The starting design is a nanobody modelled against a DUF2007 domain-containing protein from Rhodobacterales, where it sits on a mostly helical surface.

Target sequence: MTMATTTIRIDYTALLDQFDRSRPDVVAEAIETALREDGIKAEASDIFSHIKIELPTSQLAAASAVLAELQVI

Starting nanobody: EVQLVESGGGLVQAGGSLRLSCAASGFTLSTFRTGWYRQAPGKQRVVVASINTDGRTYYPDSVKGRFTISRDNAKNTVYLQMNSLKPEDTAVYYCAKRSFLGGRLTLHWGQGTQVTVSS

Predicted complex (target, then binder):
């Protein structure tokens, strides 16, 4: 099995002011949807004080481009 | 006013080709991720091609190798070249831009163009 995964954690305090920080569950769902629409097998959830994104390591470069477009990184 | 206008749909026999166009106005196309989606009767709308702002493309396995998305920035237009068409490709095809406002995805759609593939 060669499906290594990468986890990205984004602290709520690092999110841009334009995001609704009172609804991190909605933000996580939107990030997951955007990644999946581009073929990235990602799972995203809000966990305590951050958003956790799990994805195959082989798709990290493509995922990074999507996350940068969304301005979450 | 943001507008996306699809064209190029029609009736084609299986194995044939079509090229869809999506002319954008009211925004610069290359600054947003743009995609082609299709919706067959009674089914959910699904992505069949996307192109990111940096030019990266994605295709689901069902169309990979047969469909090609491209962008002409000078004409503010995105295209979908569809080859080796199959009856299961029959659907309304929509062009959409994707925005991420306030942590929510917003899709701006065109009116759609019908593609019918006969056996």
């Amino acid at each position: 099995m060669t499906m290594a995964t990468t986890t990205i954690r984004i602290d709520y305090t690092a999110l841009l002011d334009q995001f609704d920080r009172s609804r991190p569950d909605v933000v996580a769902e939107a990030i997951e949807t955007a990644l999946r629409e581009d073929g990235i097998k990602a799972e995203a959830s809000d966990i305590f004080s951050h958003i956790k994104i799990e994805l195959p390591t082989s798709q990290l470069a493509a995922a990074s481009a999507v996350l940068a477009e969304l301005q979450v990184i | 006013e943001v507008q996306l206008v699809e064209s190029g749909g029609g009736l084609v026999q299986a194995g044939g080709s079509l090229r869809l166009s999506c002319a954008a106005s009211g925004f610069t196309l290359s600054t947003f991720r743009t995609g082609w989606y299709r919706q067959a009767p009674g089914k959910q709308r699904v992505v069949v091609a996307s192109i990111n702002t940096d030019g990266r493309t994605y295709y689901p396995d069902s169309v990979k190798g047969r469909f090609t998305i491209s962008r002409d920035n000078a004409k503010n237009t995105v295209y979908l070249q569809m080859n080796s068409l199959k009856p299961e490709d029959t659907a309304v095809y929509y062009c959409a831009k994707r925005s991420f406002l306030g942590g929510r995805l917003t899709l701006h759609w065109g009116q759609g163009t019908q593609v019918t593939v006969s056996s």

Residues are numbered sequentially along each chain, not by an antibody scheme. All structures and binding outcomes here are computed predictions, with no affinity measurements behind them.

One part of the site is acidic. The binder's Arg33 (CDR1) and Arg98 (CDR3) form salt bridges with target Glu37 and Asp38, and Arg98 also pairs with target Glu69. Binder Tyr37 and Val47 in the framework, and Ser50 and Tyr58 in CDR2, gather around this patch. The other part is largely nonpolar, and the binder covers it with Phe100, Arg104 and Leu105 of CDR3. Each design below makes one substitution in the parent, meaning the best design so far.

## Design 1: F100D

Binder Phe100 rests against target Phe19, Ala30, Leu70 and Val72. With aspartate in its place, the design is predicted to bind far worse, and it has no reliable pose. Aspartate is probably too short to span this patch, and its charge would be costly to strip of water among nonpolar side chains.

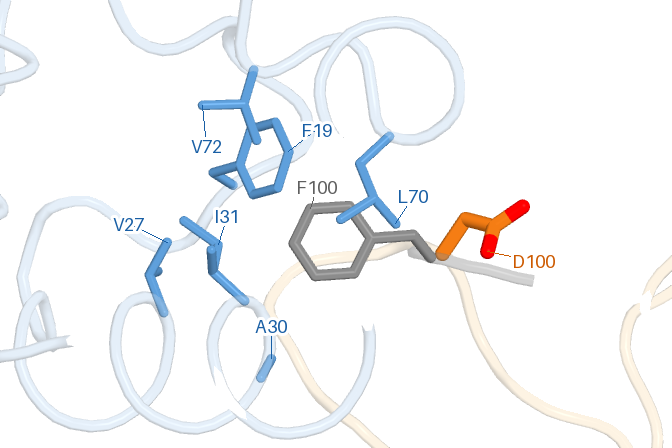
F100D, with the old side chain in gray, the new one in orange, and target residues including Phe19, Ala30, Leu70 and Val72 in blue. Only one of the repeated predictions is pictured each time, with dashes for its possible hydrogen bonds; the text counts only contacts that most of the models share.

## Design 2: F100V

Valine now replaces the same ring, which lies on target Phe19, Ala30, Leu70 and Val72. The result is a far poorer predicted binder that cannot be placed with confidence. Nonpolar character alone seems insufficient, perhaps because valine branches close to the backbone and has little reach.

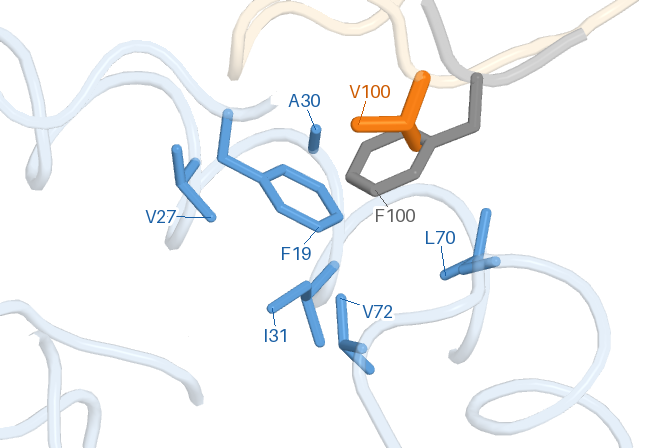
F100V beside target Phe19, Ala30, Leu70 and Val72.

## Design 3: R98W

Binder Arg98 touches target Ala34, hydrogen-bonds to its backbone, and pairs with target Glu37, Asp38 and Glu69. The tryptophan design is predicted to bind worse. Its placement is uncertain, but a rigid, neutral ring cannot form salt bridges, which is a likely cause.

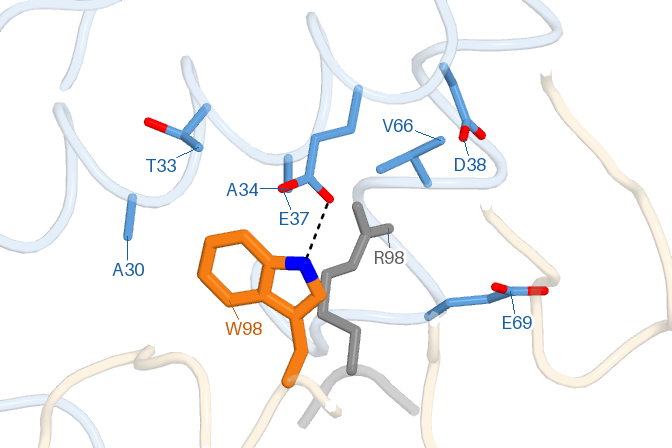
R98W with target Ala34, Glu37, Asp38 and Glu69.

## Design 4: F100T

Threonine takes the place of binder Phe100 over target Phe19, Ala30, Leu70 and Val72. This design is predicted to bind far worse than the parent, and no dependable pose emerges. Threonine has roughly valine's shape, so a lack of reach is again plausible.

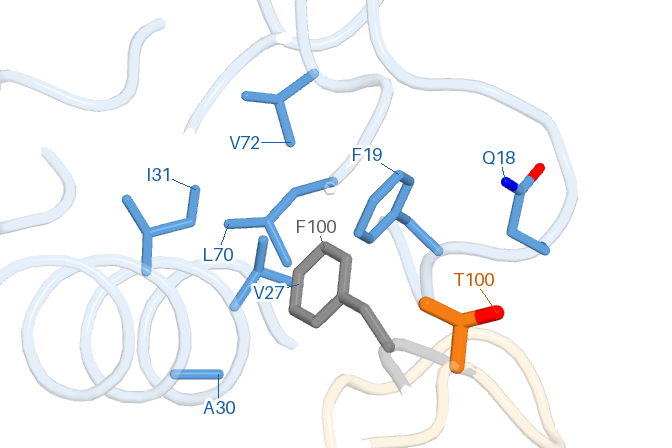
F100T near target Phe19, Ala30, Leu70 and Val72.

## Design 5: R98M

This substitution exchanges binder Arg98, the partner of target Ala34 and the acidic cluster, for methionine. It yields a far poorer predicted binder, with its position on the target unresolved. Methionine is long and flexible like arginine, which suggests that the charged, hydrogen-bonding tip is what it lacks.

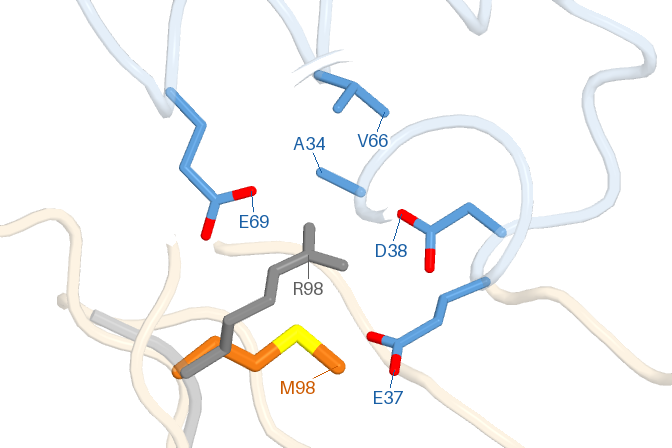
R98M overlaid on the parent's pose, with target Ala34, Glu37, Asp38 and Glu69.

## Design 6: Y58H

In CDR2, binder Tyr58 lies against target Glu37, Asp38 and Gly39. With histidine there, the design is predicted to bind far better and becomes the parent.

His58 keeps the contacts with target Asp38 and Gly39 but leaves Glu37. Target Glu69 gains a hydrogen bond from binder Asn52 and loses one from the backbone of binder Arg33. The smaller polar ring may let CDR2 settle more comfortably beside the acidic patch.

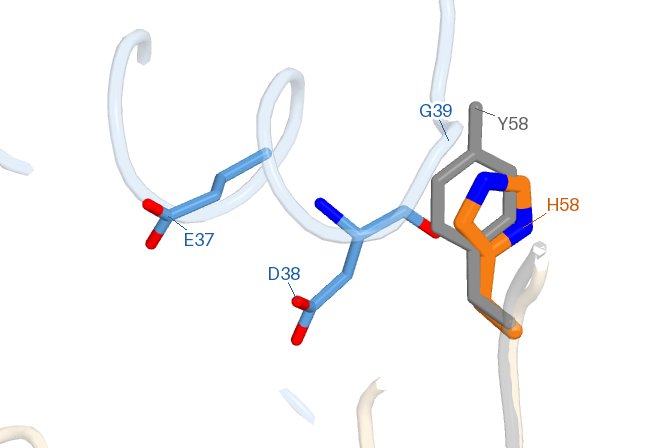
Y58H beside target Glu37, Asp38 and Gly39.

## Design 7: R33M

In the new parent, Arg33 forms salt bridges with target Glu37 and Asp38 and leans on Glu37 and Glu69. Changing it to methionine gives a far poorer predicted binder. No trustworthy arrangement is found, probably because the acidic cluster has lost one of its positive partners.

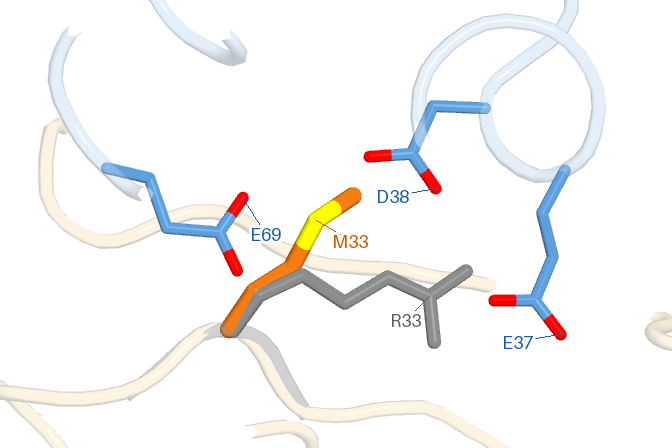
R33M overlaid on the parent's pose, with target Glu37, Asp38 and Glu69.

## Design 8: H58T

Binder His58, which contacts target Asp38 and Gly39, becomes threonine. The design is predicted to bind far worse. Thr58 holds no steady contact, and binder Tyr37 loses its hydrogen bond and packing with target Glu37, although new contacts appear at target Glu69 and Ile31. Position 58 seems to need enough reach to touch the target, with histidine fitting better than either bulkier tyrosine or shorter threonine.

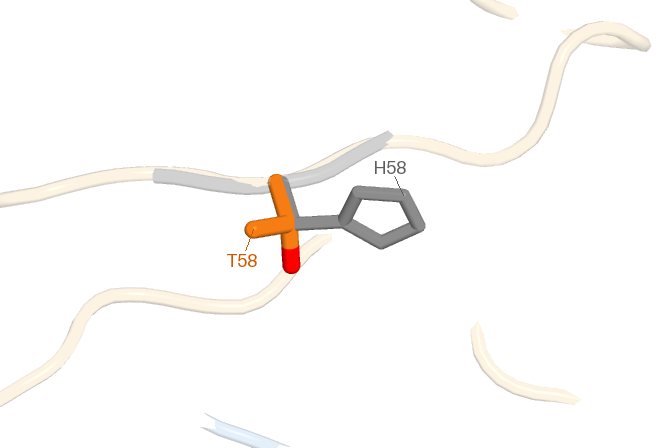
H58T with the parent laid onto the new pose and no target residue near enough to draw.

## Design 9: T53H

Binder Thr53 in CDR2 has no steady contact with the target in the parent. With histidine here, the nanobody is predicted to bind far worse and lacks a reliable pose. The contacts do not explain this, though the ring could crowd the interface or disturb the loop.

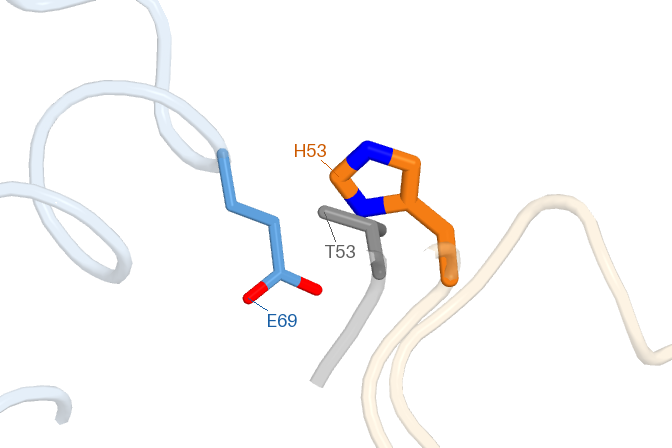
T53H near target Glu69.

## Design 10: D54E

Binder Asp54 only grazes target Ala65, and glutamate lengthens it by one carbon while keeping the charge. The design is a poorer predicted binder. Glu54 finds no lasting partner. Binder Asn52 loses its hydrogen bond to target Glu69, binder Arg56 leaves target Ala62, and binder Arg98 loses its bond to the backbone of target Ala34. These scattered losses suggest a shift in how the nanobody sits.

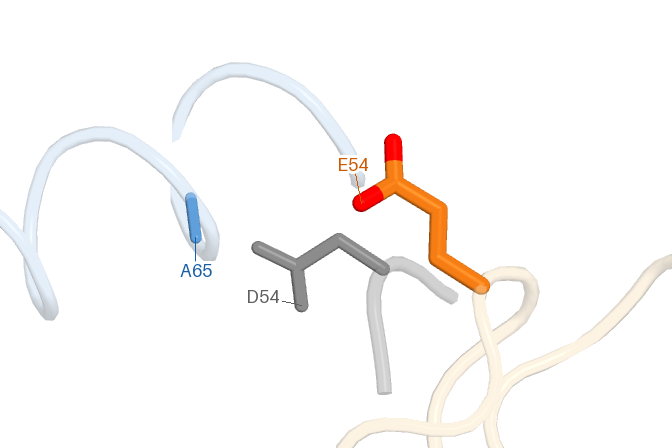
D54E near target Ala65.

## Design 11: R56Y

Tyrosine replaces binder Arg56, a CDR2 residue resting on target Ala62. This design is predicted to bind worse. Tyr56 still touches that alanine, but the hydrogen bond from binder Asn52 to target Glu69 disappears. Removing a positive charge near an acidic surface may also contribute.

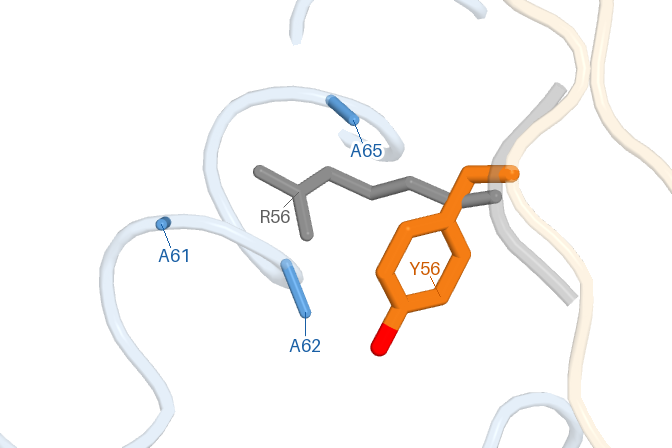
R56Y with target Ala61, Ala62 and Ala65.

## Design 12: R33W

Binder Arg33, which engages target Glu37, Asp38 and Glu69, is changed to tryptophan. A far poorer predicted binder results, with no convincing placement. As with methionine, a large neutral side chain apparently cannot stand in for the salt bridges.

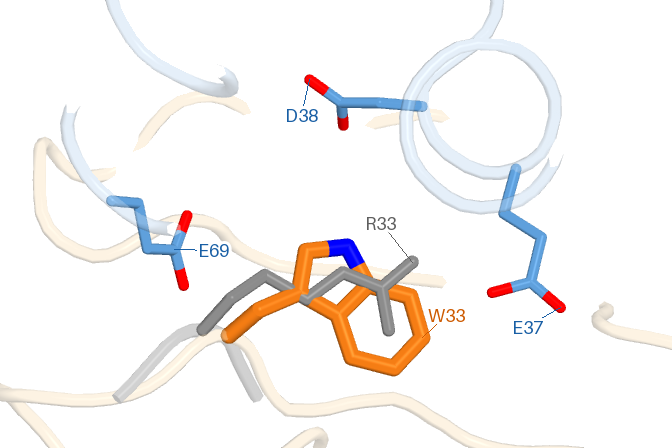
R33W beside target Glu37, Asp38 and Glu69.

## Design 13: G103W

Binder Gly103 in CDR3 lightly brushes target Phe19, Val26, Val27 and Ala30. With tryptophan in its place, the design is predicted to bind far worse. Yet Trp103 packs against target Leu15, Gln18, Phe19, Val27 and Val72 and hydrogen-bonds to the Gln18 backbone. The added contacts do not account for the outcome. Glycine may allow a loop shape or a close approach that tryptophan prevents.

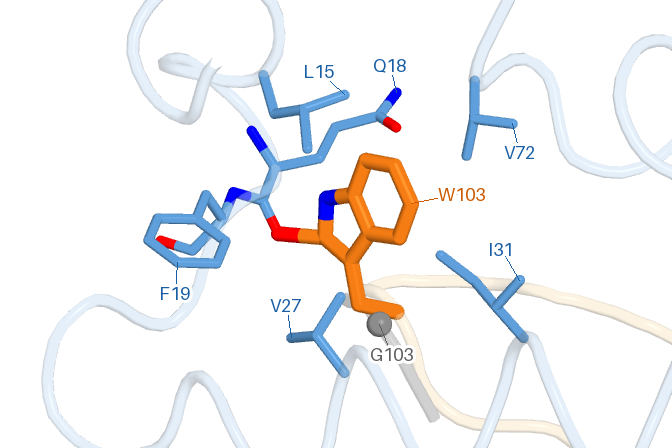
G103W among target Leu15, Gln18, Phe19, Val27, Ile31 and Val72.

## Design 14: L107Y

Binder Leu107, late in CDR3, makes only glancing contact with target Glu37. Substituting tyrosine gives a better predicted binder, and the parent now carries Y58H/L107Y.

Tyr107 both packs against target Glu37 and hydrogen-bonds to it. Its hydroxyl offers a carboxylate the donor that leucine lacks, which probably outweighs the lost bond between binder Asn52 and target Glu69.

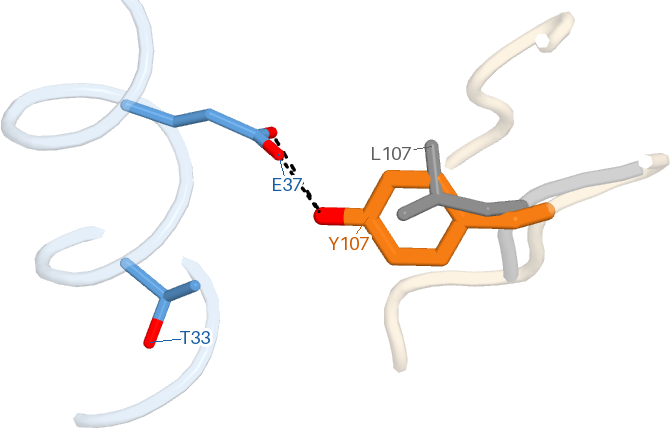
L107Y beside target Thr33 and Glu37.

## Design 15: F100Q

Glutamine replaces binder Phe100, which still covers target Phe19, Ala30, Leu70 and Val72. The design is predicted to bind about as well as the parent, which keeps its phenylalanine.

Gln100 retains contact with target Phe19 and Leu70 and adds hydrogen bonds to target Gln71 and the Leu70 backbone. Longer than aspartate, valine or threonine, it appears to reach far enough to trade some packing for polar bonds. Those shorter residues were tried in a different parent, however, so the comparison is imperfect.

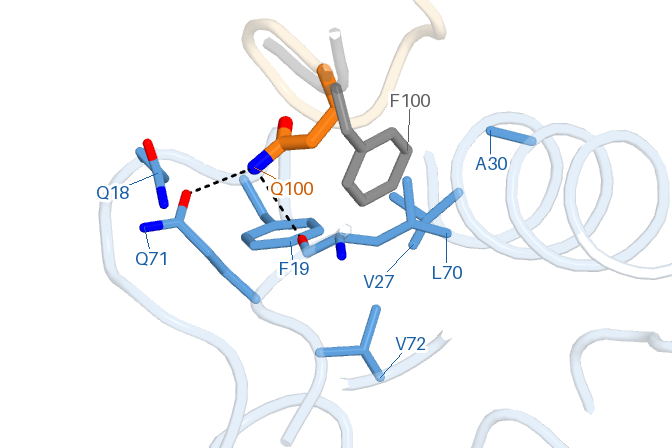
F100Q with target Phe19, Leu70, Gln71 and Val72.

## Design 16: R33G

Glycine removes the side chain of binder Arg33, which pairs with target Glu37 and Asp38 and touches Glu69. The nanobody is predicted to bind far worse, and its pose is uncertain. Neutral replacements large and small have now fared alike, pointing to a need for arginine's charged group.

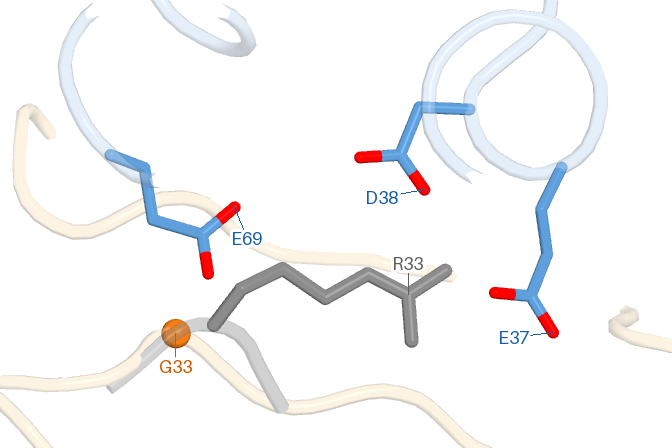
R33G overlaid on the parent's pose, with target Glu37, Asp38 and Glu69.

## Design 17: R98K

Binder Arg98 contacts target Ala34 and bridges to Glu37, Asp38 and Glu69. With lysine, also positive, the design is a poorer predicted binder. Lys98 keeps only the salt bridge to target Glu37. Binder Arg33 shifts from that residue toward target Glu69 and the Ala34 backbone, while binder Asn52 bonds to target Asp38. Charge alone seems insufficient, since arginine's broad guanidinium group can serve several partners more readily than lysine's amine.

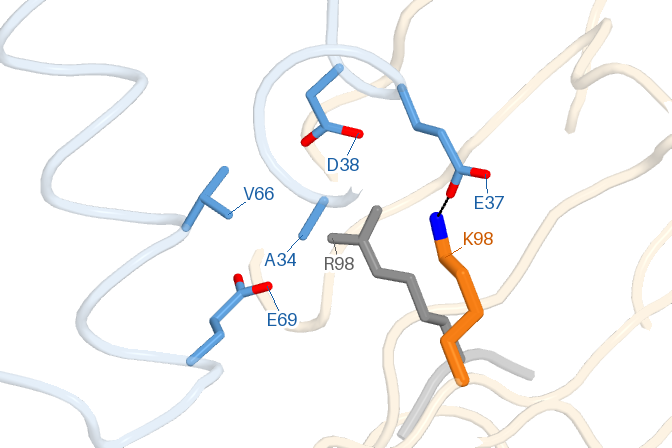
R98K with target Ala34, Glu37, Asp38 and Glu69.

## Design 18: S50R

Binder Ser50, which in this parent just skims target Asp38, becomes arginine. The design is predicted to bind far worse. Arg50 forms a salt bridge with target Asp38 and lies against Glu37, and binder Asn52 also bonds to Asp38. However, binder Tyr37 and Val47 lose their packing on target Glu37, as does binder Arg33 on target Glu69. The long side chain probably displaces its neighbours in an already occupied space.

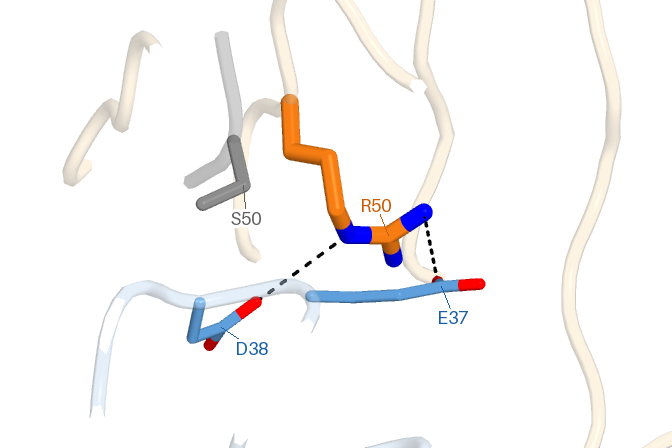
S50R beside target Glu37 and Asp38.

## Design 19: T106Y

Binder Thr106 in CDR3 has no steady target contact. With tyrosine there, the design is predicted to bind better, and the substitution is carried forward.

Tyr106 has no steady contact either. Elsewhere, binder Asn52 gains a hydrogen bond to target Asp38, and binder Thr53 bonds to target Glu69 through both backbone and side chain. Binder Arg33 and Arg56 stop packing on target Glu69 and Ala62 respectively, and binder Arg98 loses its bond to the target's Ala34 backbone. The benefit is presumably indirect, perhaps through the shape of CDR3, but the contacts leave the cause open.

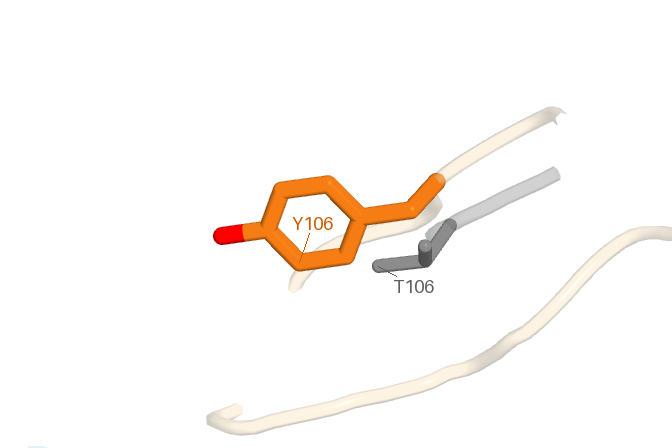
T106Y, with no target residue close enough to be drawn.

## What this target favors

The best design overall is Y58H/T106Y/L107Y. It is predicted to bind far better than the start, and its interface is modelled with confidence.

Final nanobody: EVQLVESGGGLVQAGGSLRLSCAASGFTLSTFRTGWYRQAPGKQRVVVASINTDGRTHYPDSVKGRFTISRDNAKNTVYLQMNSLKPEDTAVYYCAKRSFLGGRLYYHWGQGTQVTVSS

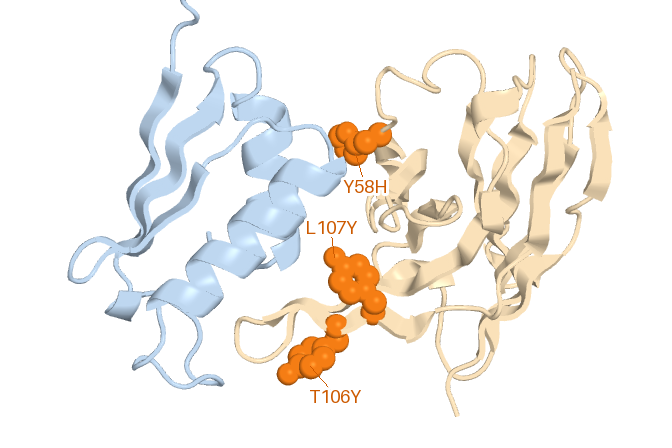
The final complex, with the target in pale blue, the binder in pale orange, and the Y58H/T106Y/L107Y side chains as orange spheres.

The predictions favor a binder built around target Glu37 and Asp38, with arginine at binder positions 33 and 98 supplying the salt bridges. Around those arginines they favor hydrogen-bonding side chains: binder Tyr37 and Tyr107 for target Glu37, binder Ser50, Asn52 and His58 for target Asp38, and binder Thr53 for target Glu69. Tyrosine is also preferred at binder position 106, apparently for an indirect effect.

On the nonpolar side, binder position 100 seems to need enough length to reach target Leu70 and its neighbours, which either phenylalanine or glutamine provides. Binder Arg104 and Leu105 cover the adjoining helix, though neither was varied.

The predictions disfavor replacing binder Arg33 or Arg98, even with lysine at 98, as well as short side chains at 58 or 100 and the bulky ones tried at 50, 53 and 103. They also prefer binder Asp54 and Arg56 to the alternatives tested. A new salt bridge or extra packing can accompany worse predicted binding, so each substitution is best judged by its effect on the whole interface.